# Matching a nanobody to a greasy patch with a polar rim on a flavin reductase domain

The difficulty with this site is that it asks for two kinds of chemistry at once. Its middle is greasy, built from phenylalanine, leucine, isoleucine and methionine side chains. Right beside that is a polar loop with serine, asparagine and charged residues, plus stretches of exposed backbone that want hydrogen-bond partners. A binder has to fill the first without leaving the second unsatisfied.

The target is the FMN-binding flavin reductase domain protein from Thermotogae (possibly one domain of it), and the binder is a nanobody. Everything below, structures and binding outcomes alike, was computed; nothing was measured at the bench. Numbering simply runs along each chain as shown, so it is not a standard antibody scheme.

Target sequence: MDYEAMFKITYGMYVVTSETNGKKNGQIANVVFQVVAEPPTIAICINKQNLTHDFIQKSKVFGVSVLSQDTPLKLIGHFGFKSGRELDKFNDINHKIGVTGVPLLEDHCVANLEAKVVNAVDVGTHVVGYVKKVL

Starting nanobody, the first parent sequence: EVQLVESGGGLVQAGGSLRLFCAASGFPLEHYRHAWLRQAPGKRREWVALILSGGFRRYADSVKDRFTISRDNAKNTVSLQMNSLKPEDTAIYFCARYSDKLSLLWGQGTQVTVSS

Backbone model:
């Protein structure tokens, strides 16, 4: 297999969030894409070991903050290299709470989405969910 | 034993290049996120470069286009190619590994000194 071809796949940069029982978490994700336009449906790919996966599995809702191109490396490190098992990642982060209860970033993002899980596919280390946009 | 060991630091003149290496032992590095950070004397530790899922890379603005982070899964190493070095790049450079379920793992660091 030519692994260099896999590096040619383009990805975005996102913070995927969820909430359960009043607790919030979020993580960096690179795999978010639109599946169908009607009804509006996106897929995300989340590692099964991550706390955000556990939150989404329980609450069946998640948020996606689409990060801007100029997002500071410190913010990416915060959501990508710290665990919500050890700290409240939103304590010093400007955010709002969506209608689903999920946190959505207010800084360094160009869009926010809220979604409800309608299907989840276990692909080994990760779960791929097909979801409907919620407003 | 699970550890990260940095190497390749040293003294170099401004405009020069160095390649740092981070050797991982006790775990396959391909399943984790990795970063290079640095700490200059009297300053807080700062992010330099990240390598994320699928090999996706990000850099601090101060090193963009001069530094390149790479991962070699066969050798179980992460490296940092540093070109066009400036005196302000002088620091101890640290390699880090992350997963959500495990503690953040650090190496001991390697000193880079850039003289004018």
């Amino acid at each position: 297999m030519d692994y260099e071809a896999m590096f040619k796949i383009t990805y975005g940069m996102y913070v995927v969030t969820s909430e359960t029982n009043g607790k919030k978490n979020g993580q960096i994700a690179n795999v978010v894409f639109q599946v169908v336009a009607e009804p509006p449906t996106i897929a995300i790919c989340i590692n099964k070991q991550n706390l955000t996966h556990d939150f989404i599995q329980k609450s069946k809702v998640f948020g996606v903050s689409v990060l801007s191109q100029d997002t500071p490396l410190k913010l990416i490190g915060h959501f990508g290299f710290k665990s919500g098992r050890e700290l409240d990642k939103f304590n010093d982060i400007n955010h709002k709470i969506g209608v689903t209860g999920v946190p959505l970033l207010e800084d360094h993002c160009v869009a926010n989405l809220e979604a409800k899980v309608v299907n989840a596919v276990d692909v080994g280390t990760h779960v791929v969910g097909y979801v409907k946009k919620v407003l | 034993e699970v550890q990260l060991v940095e190497s390749g630091g040293g003294l170099v003149q401004a405009g020069g290049s160095l390649r740092l290496f981070c050797a991982a032992s006790g775990f396959p590095l391909e399943h984790y996120r990795h970063a290079w950070l640095r700490q200059a004397p009297g300053k807080r530790r700062e992010w330099v470069a990240l390598i994320l899922s699928g090999g996706f890379r990000r850099y601090a603005d101060s090193v963009k286009d001069r530094f390149t982070i790479s991962r070699d899964n066969a050798k179980n190493t992460v490296s940092l190619q540093m070109n066009s070095l400036k005196p302000e790049d002088t620091a101890i450079y640290f390699c880090a590994r992350y997963s959500d379920k495990l503690s953040l793992l650090w190496g001991q660091g390697t000193q880079v000194t850039v003289s004018s």

## The CDR2 center and the CDR3 acid

The first design made two changes, L50→G in CDR2 and D100→Y in CDR3. Predicted effect: strongly unfavorable for binding. In the parent sequence, L50 sat against target L73, I76 and F81, while D100 formed a salt bridge with target R85 and hydrogen bonds to S83 and the backbone of L51. The model gave no dependable placement for the variant. Glycine has no side chain to fill a greasy pocket and tyrosine has no negative charge to offer R85, so either loss could plausibly contribute. The parent was kept.

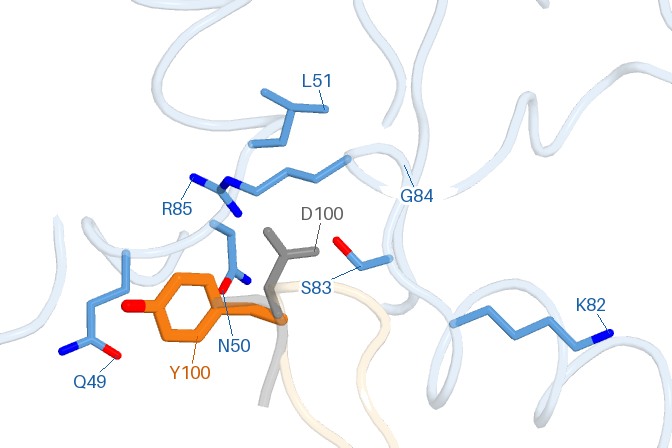
Close-up of D100→Y laid onto the earlier design's pose, with the old side chain gray, the new one orange and target residues including N50, L51, S83 and R85 in blue. Dashes in these pictures mark polar contacts in a single prediction; only those that persist from model to model count as bonds in the text.

## R33 in CDR1 and Y98 in CDR3

R33→K together with Y98→W was predicted to render the binder much less potent at binding the target. The R33 side chain had hydrogen-bonded to the backbone of target I28 and G80 while lying along F81. Y98 had covered G80 through S83 and hydrogen-bonded to the backbone of K82 and S83. Lysine keeps the positive charge and tryptophan keeps an aromatic ring, so perhaps the specific shapes mattered, but the new contacts could not be modelled reliably and the pair was not separated. The parent stayed.

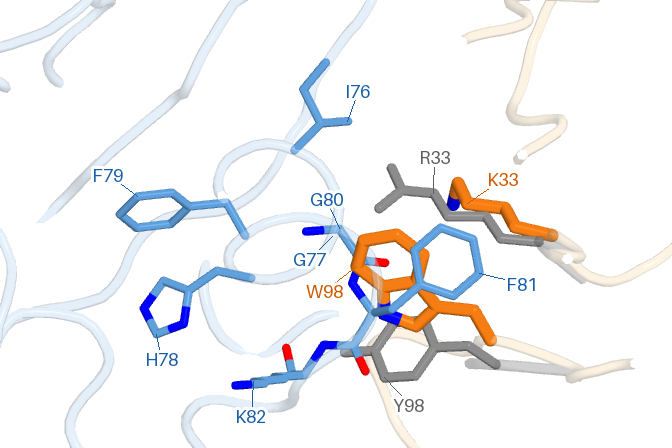
Close-up of R33→K and Y98→W laid onto the earlier design's pose, near target residues I76, G80, F81 and K82.

The next design changed only R33→S, and this variant was predicted to bind the target less tightly than the parent sequence. Serine is short and uncharged, so it probably could not span the distance to I28 and G80 as arginine had. No trustworthy pose was available to check that. The parent was retained.

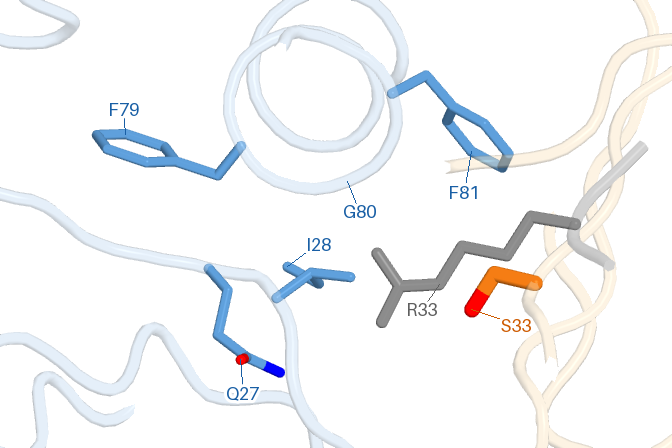
Close-up of R33→S with target residues I28, G80 and F81.

L50→H and Y98→Q came next, with predicted target binding greatly diminished. Both new side chains are more polar than the ones they replaced. That suits L50's greasy neighbors (L73, I76, F81) poorly, and glutamine lacks the ring Y98 had laid over F81 and its neighbors. This is an inference, since the variant's own contacts were unclear and the two changes came together. Neither was carried forward.

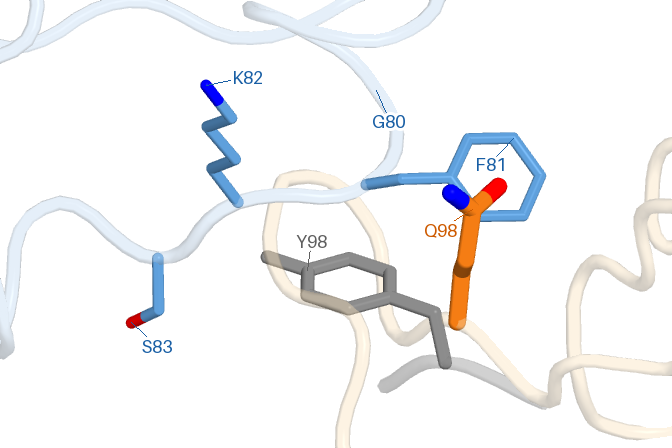
Close-up of Y98→Q laid onto the earlier design's pose, with target residues G80, F81, K82 and S83.

R33→D was then paired with S53→I in CDR2. The predicted hold on the target was left much looser than the parent's. S53 had no steady contact with the target, so little was obviously given up there. At position 33, the change swapped a long positive side chain for a short negative one, which probably cost the hydrogen bonds to the backbone of I28 and G80. The modelled pose was too uncertain to confirm it, and the parent stood.

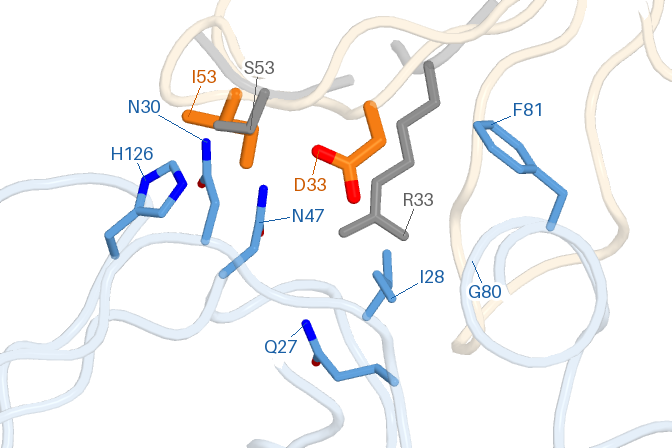
Close-up of R33→D and S53→I near target residues I28, N30, G80 and F81.

## The CDR2 rim and the floor beneath F81

Predicted affinity following F56→Y, a lone change in CDR2, turned out about the same. F56 had rested on target M13 and N30; Y56 leaned on Y11 instead, and Y98 lost its touch on S83. One aromatic ring replaced another and contacts were traded rather than added, which fits an even result. The parent sequence remained F56.

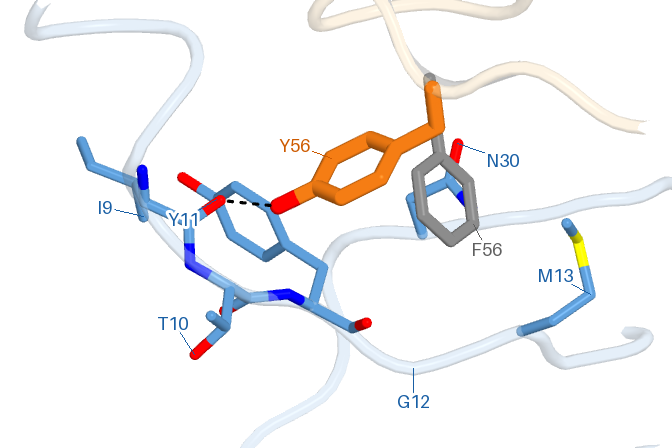
Close-up of F56→Y with target residues Y11, M13 and N30.

A35→I, a single change at the CDR1 edge, had a predicted effect that was strongly unfavorable for binding. A35 is small and sat directly against target F81. Isoleucine is bulkier, so a likely reason is that there was no room for it, although the model could not place the variant with confidence. A35 was kept.

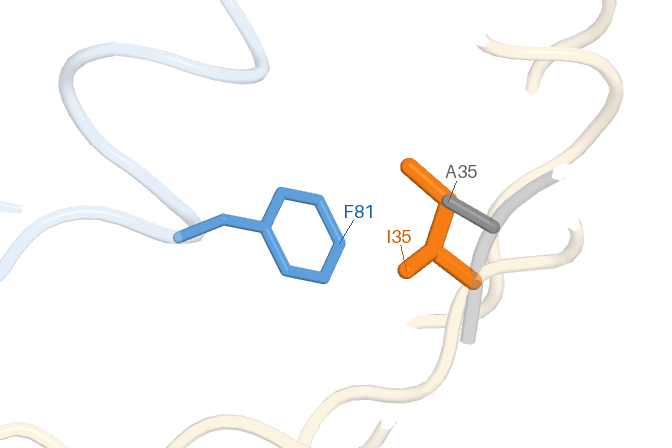
Close-up of A35→I against target residue F81.

## CDR2 and CDR3 together, then R33 alone

L52→F, Y98→M and D100→E, taken together, were predicted to render the binder much less potent at binding the target. L52 had touched M13 and F81, and the other two held the polar loop from K82 to R85. Methionine cannot reproduce tyrosine's hydrogen bonds, and glutamate, though still negative, is longer than aspartate. Which of the three did the damage cannot be told from this design, and its contacts were not resolved. All three were dropped.

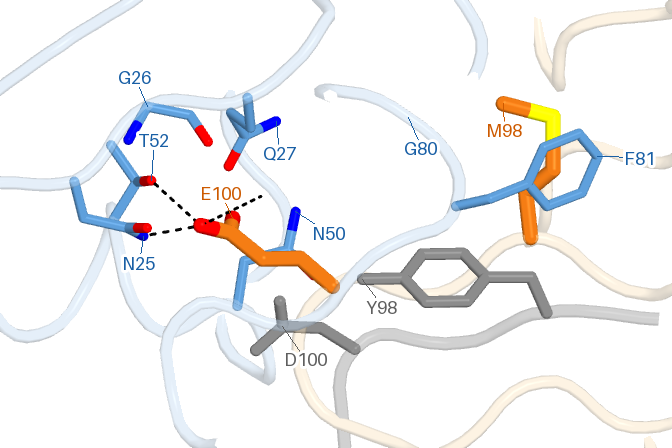
Close-up of Y98→M and D100→E with target residues Q27, N50, G80 and F81.

R33→D was then tested without a partner. This variant was predicted to bind the target far less tightly than the parent sequence. With S53 left alone, the loss belongs to position 33, and the inference is the same: a short acid is a poor substitute for an arginine that reached two backbone sites. The pose was again unreliable, and R33 stayed.

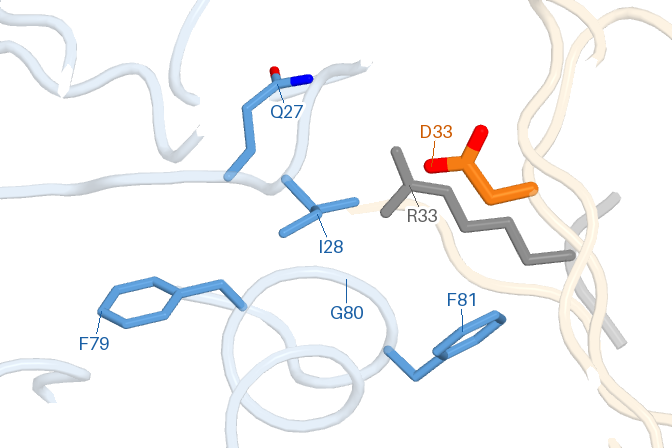
Close-up of R33→D with target residues I28, G80 and F81.

## The tip of the CDR2 loop

G54→L and F56→I changed two nearby CDR2 residues, with predicted target binding greatly enhanced. G54 had made no steady contact; L54 settled against target Y11. F56 had touched M13 and N30, and I56 touched Y11 and N30. The gain came even though Y98 lost its hydrogen bond to the backbone of S83 and D100 lost one of its own to S83. Extra greasy surface against Y11 is a reasonable explanation, but the two changes were never separated. Both were carried forward into a new parent sequence.

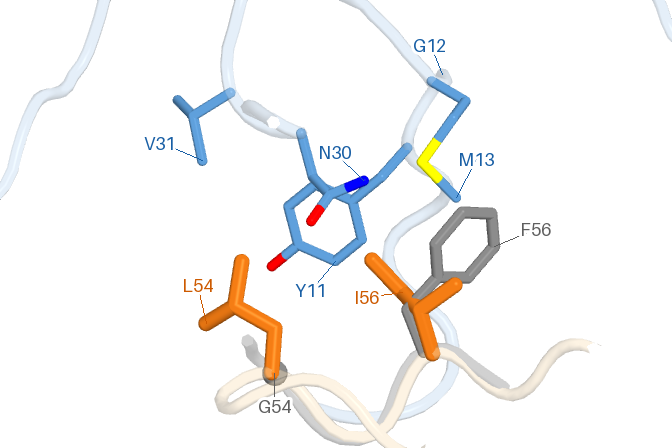
Close-up of G54→L and F56→I near target residues Y11, M13 and N30.

## Back to the greasy center and to R33

On that new parent, L50→F, Y59→W and Y98→L left the binder's predicted hold on the target much looser. Y59 had only grazed L73, so it had little to lose. L50 and Y98 were both well engaged, and leucine at 98 cannot make the hydrogen bond that tyrosine made to the backbone of K82. Phenylalanine at 50 is also larger than leucine. The new contacts were not dependable, and blame cannot be divided among the three. None was kept.

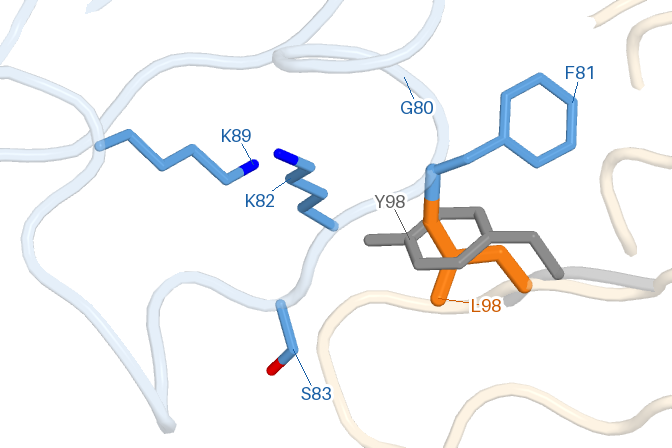
Close-up of Y98→L with target residues G80, F81, K82 and S83.

R33→D was tried again, now in the new parent. Predicted binding affinity turned out much lower. R33 still had its hydrogen bonds to the backbone of I28 and G80 here, so the earlier reasoning carries over: the altered CDR2 tip did not make the arginine dispensable. As before, the variant could not be placed confidently. R33 remained.

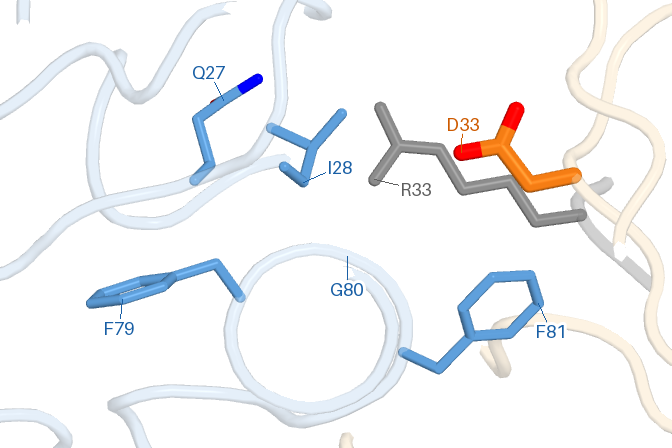
Close-up of R33→D in the later parent, with target residues I28, G80 and F81.

L52→F came back by itself, with a predicted effect favorable for binding. L52 had touched M13 and F81; F52 reached M13, I28, I76 and F81, while R33 gave up its contact with the I28 side chain but kept its hydrogen bonds. A larger aromatic side chain probably covers more of this greasy surface. F52 joined the parent sequence.

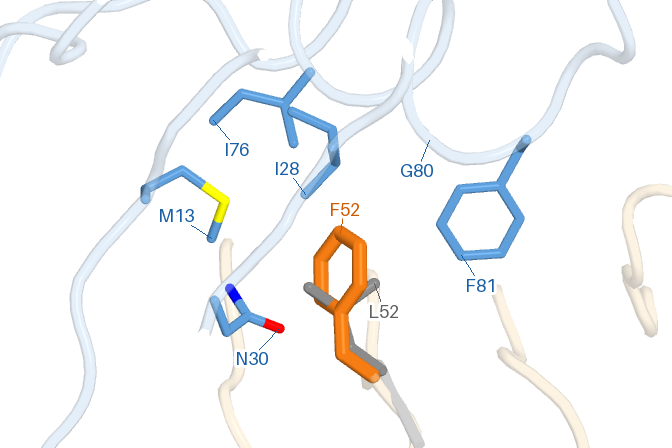
Close-up of L52→F with target residues M13, I28, I76 and F81.

## The flanks of CDR2 and the end of CDR3

I51→Y in CDR2, with S103→G and L104→M in CDR3, was predicted to render the binder more potent at binding the target. Residues 51 and 103 made only marginal contact, with F81 and E86 respectively, before and after. L104 had merely brushed F81, whereas M104 settled against it. W47 also gained contact with K74, and Y98 regained its hydrogen bond to the backbone of S83. Methionine's long, flexible side chain may help, but the changes came as a set. All three were carried forward.

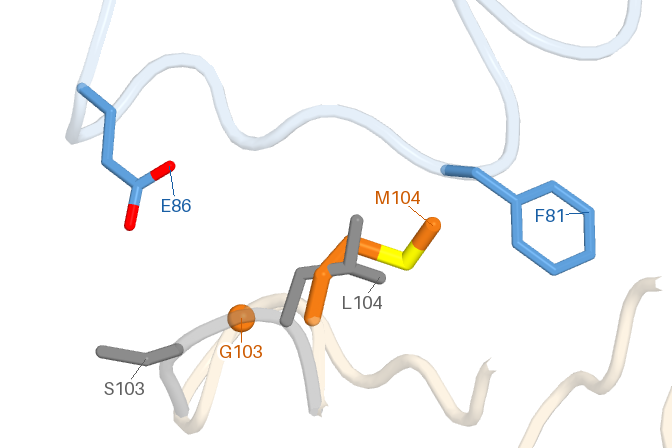
Close-up of S103→G and L104→M with target residues F81 and E86.

## The CDR3 contacts with the polar loop

Y59→I and D100→L made up the next design, a variant predicted to bind the target less tightly than the parent sequence. I59 grazed L73 just as Y59 had. L100 gained contacts with Q27, N47, Q49 and N50 and a backbone hydrogen bond to R85, but the aspartate's salt bridge with R85 and its hydrogen bond to the backbone of L51 were gone. A greasy side chain among polar neighbors seems a poor exchange for a charge pair. The parent was kept.

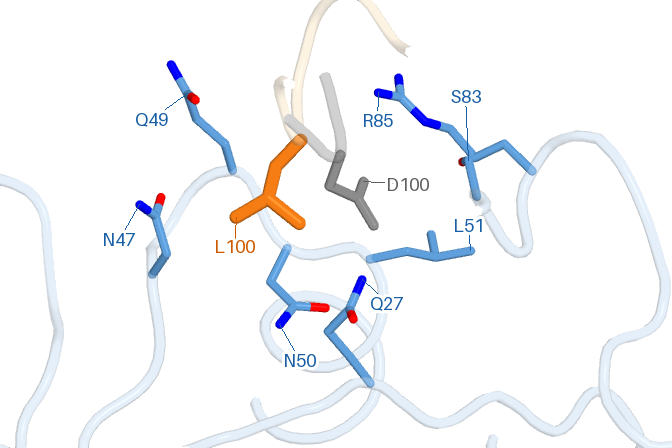
Close-up of D100→L with target residues Q27, N50, L51, S83 and R85.

H34→Y in CDR1 and Y98→H in CDR3 were changed together, with predicted target binding preserved. Residue 34 only skimmed F81 in either form. H98 lost contact with S83 but kept F81 and K82, and its side chain hydrogen-bonded to the backbone of G80 and F81 in place of K82 and S83. Histidine is also an aromatic ring that can hydrogen-bond, which may be why the exchange came out even. Neither change was adopted.

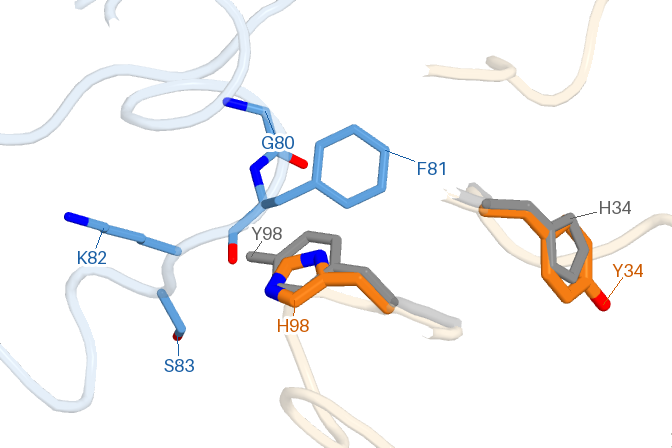
Close-up of H34→Y and Y98→H with target residues G80, F81, K82 and S83.

R58→F, Y98→K and D100→G left the predicted hold on the target much looser than the parent's. F58 kept R58's contacts with M13 and I76. K98 held only F81 and a hydrogen bond to N50, and G100 had no steady contact, so the salt bridge with R85 disappeared. S99 and G103 picked up new hydrogen bonds to F81 and E86, evidently without making up the difference. Losing both CDR3 anchors is the likeliest reason, though the three changes were not separated. All were dropped.

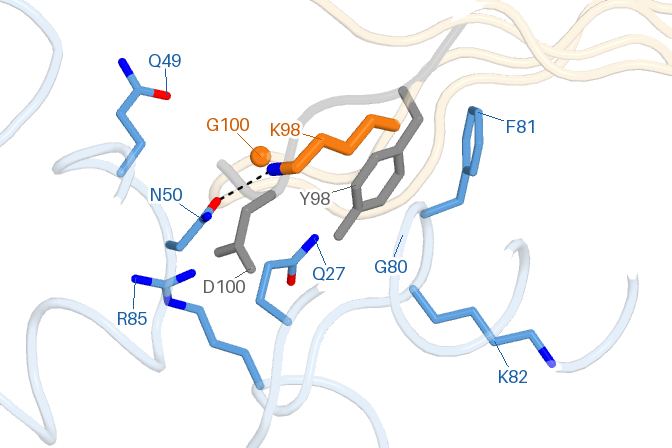
Close-up of Y98→K and D100→G with target residues N50, F81, K82 and R85.

The best design overall was therefore the last parent sequence, carrying I51→Y, L52→F, G54→L, F56→I, S103→G and L104→M. It is predicted to bind far better than the starting nanobody.

Final nanobody: EVQLVESGGGLVQAGGSLRLFCAASGFPLEHYRHAWLRQAPGKRREWVALYFSLGIRRYADSVKDRFTISRDNAKNTVSLQMNSLKPEDTAIYFCARYSDKLGMLWGQGTQVTVSS

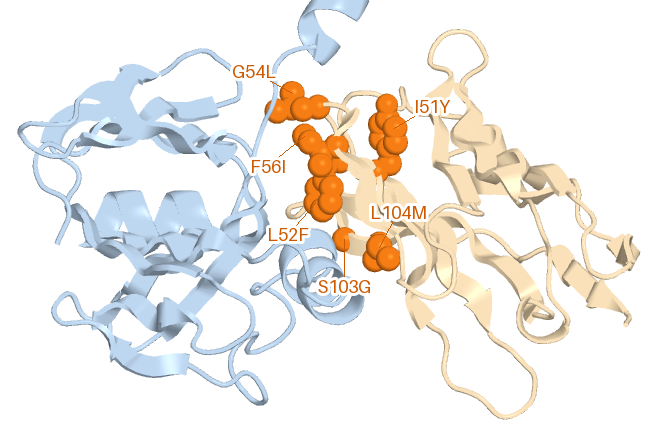
The whole final complex, with the target pale blue, the binder pale orange and the side chains that differ from the start shown as orange spheres.

## What this target wants from a binder

The predictions favor a greasy CDR2 surface over the patch formed by target M13, I28, L73, I76 and F81. Phenylalanine at 52 has the clearest support, because it was tested alone. Leucine at 50 looks worth keeping: glycine, histidine and phenylalanine all appeared in much weaker designs, though always with other changes. At the loop tip, leucine at 54 with isoleucine at 56 is favored as a pair facing Y11. Methionine at 104 may add contact with F81, but its share of the gain is unproven.

Under F81, position 35 should stay small, since isoleucine alone was predicted to be very costly. Position 33 wants arginine, whose side chain reaches the backbone of I28 and G80. Serine and aspartate each lost ground on their own, and lysine did so alongside another change.

Along the polar loop, position 98 seems to want an aromatic side chain that can also hydrogen-bond. Tyrosine served well and histidine was tolerated in a paired design, while tryptophan, glutamine, methionine, leucine and lysine all came in weaker combinations. Position 100 appears to want aspartate, to pair with R85 and reach the backbone of L51. Tyrosine, glutamate, leucine and glycine all accompanied losses, never in isolation.

What to avoid, on these predictions, is an acid at 33, bulk at 35, and giving up the CDR3 polar contacts for general greasiness.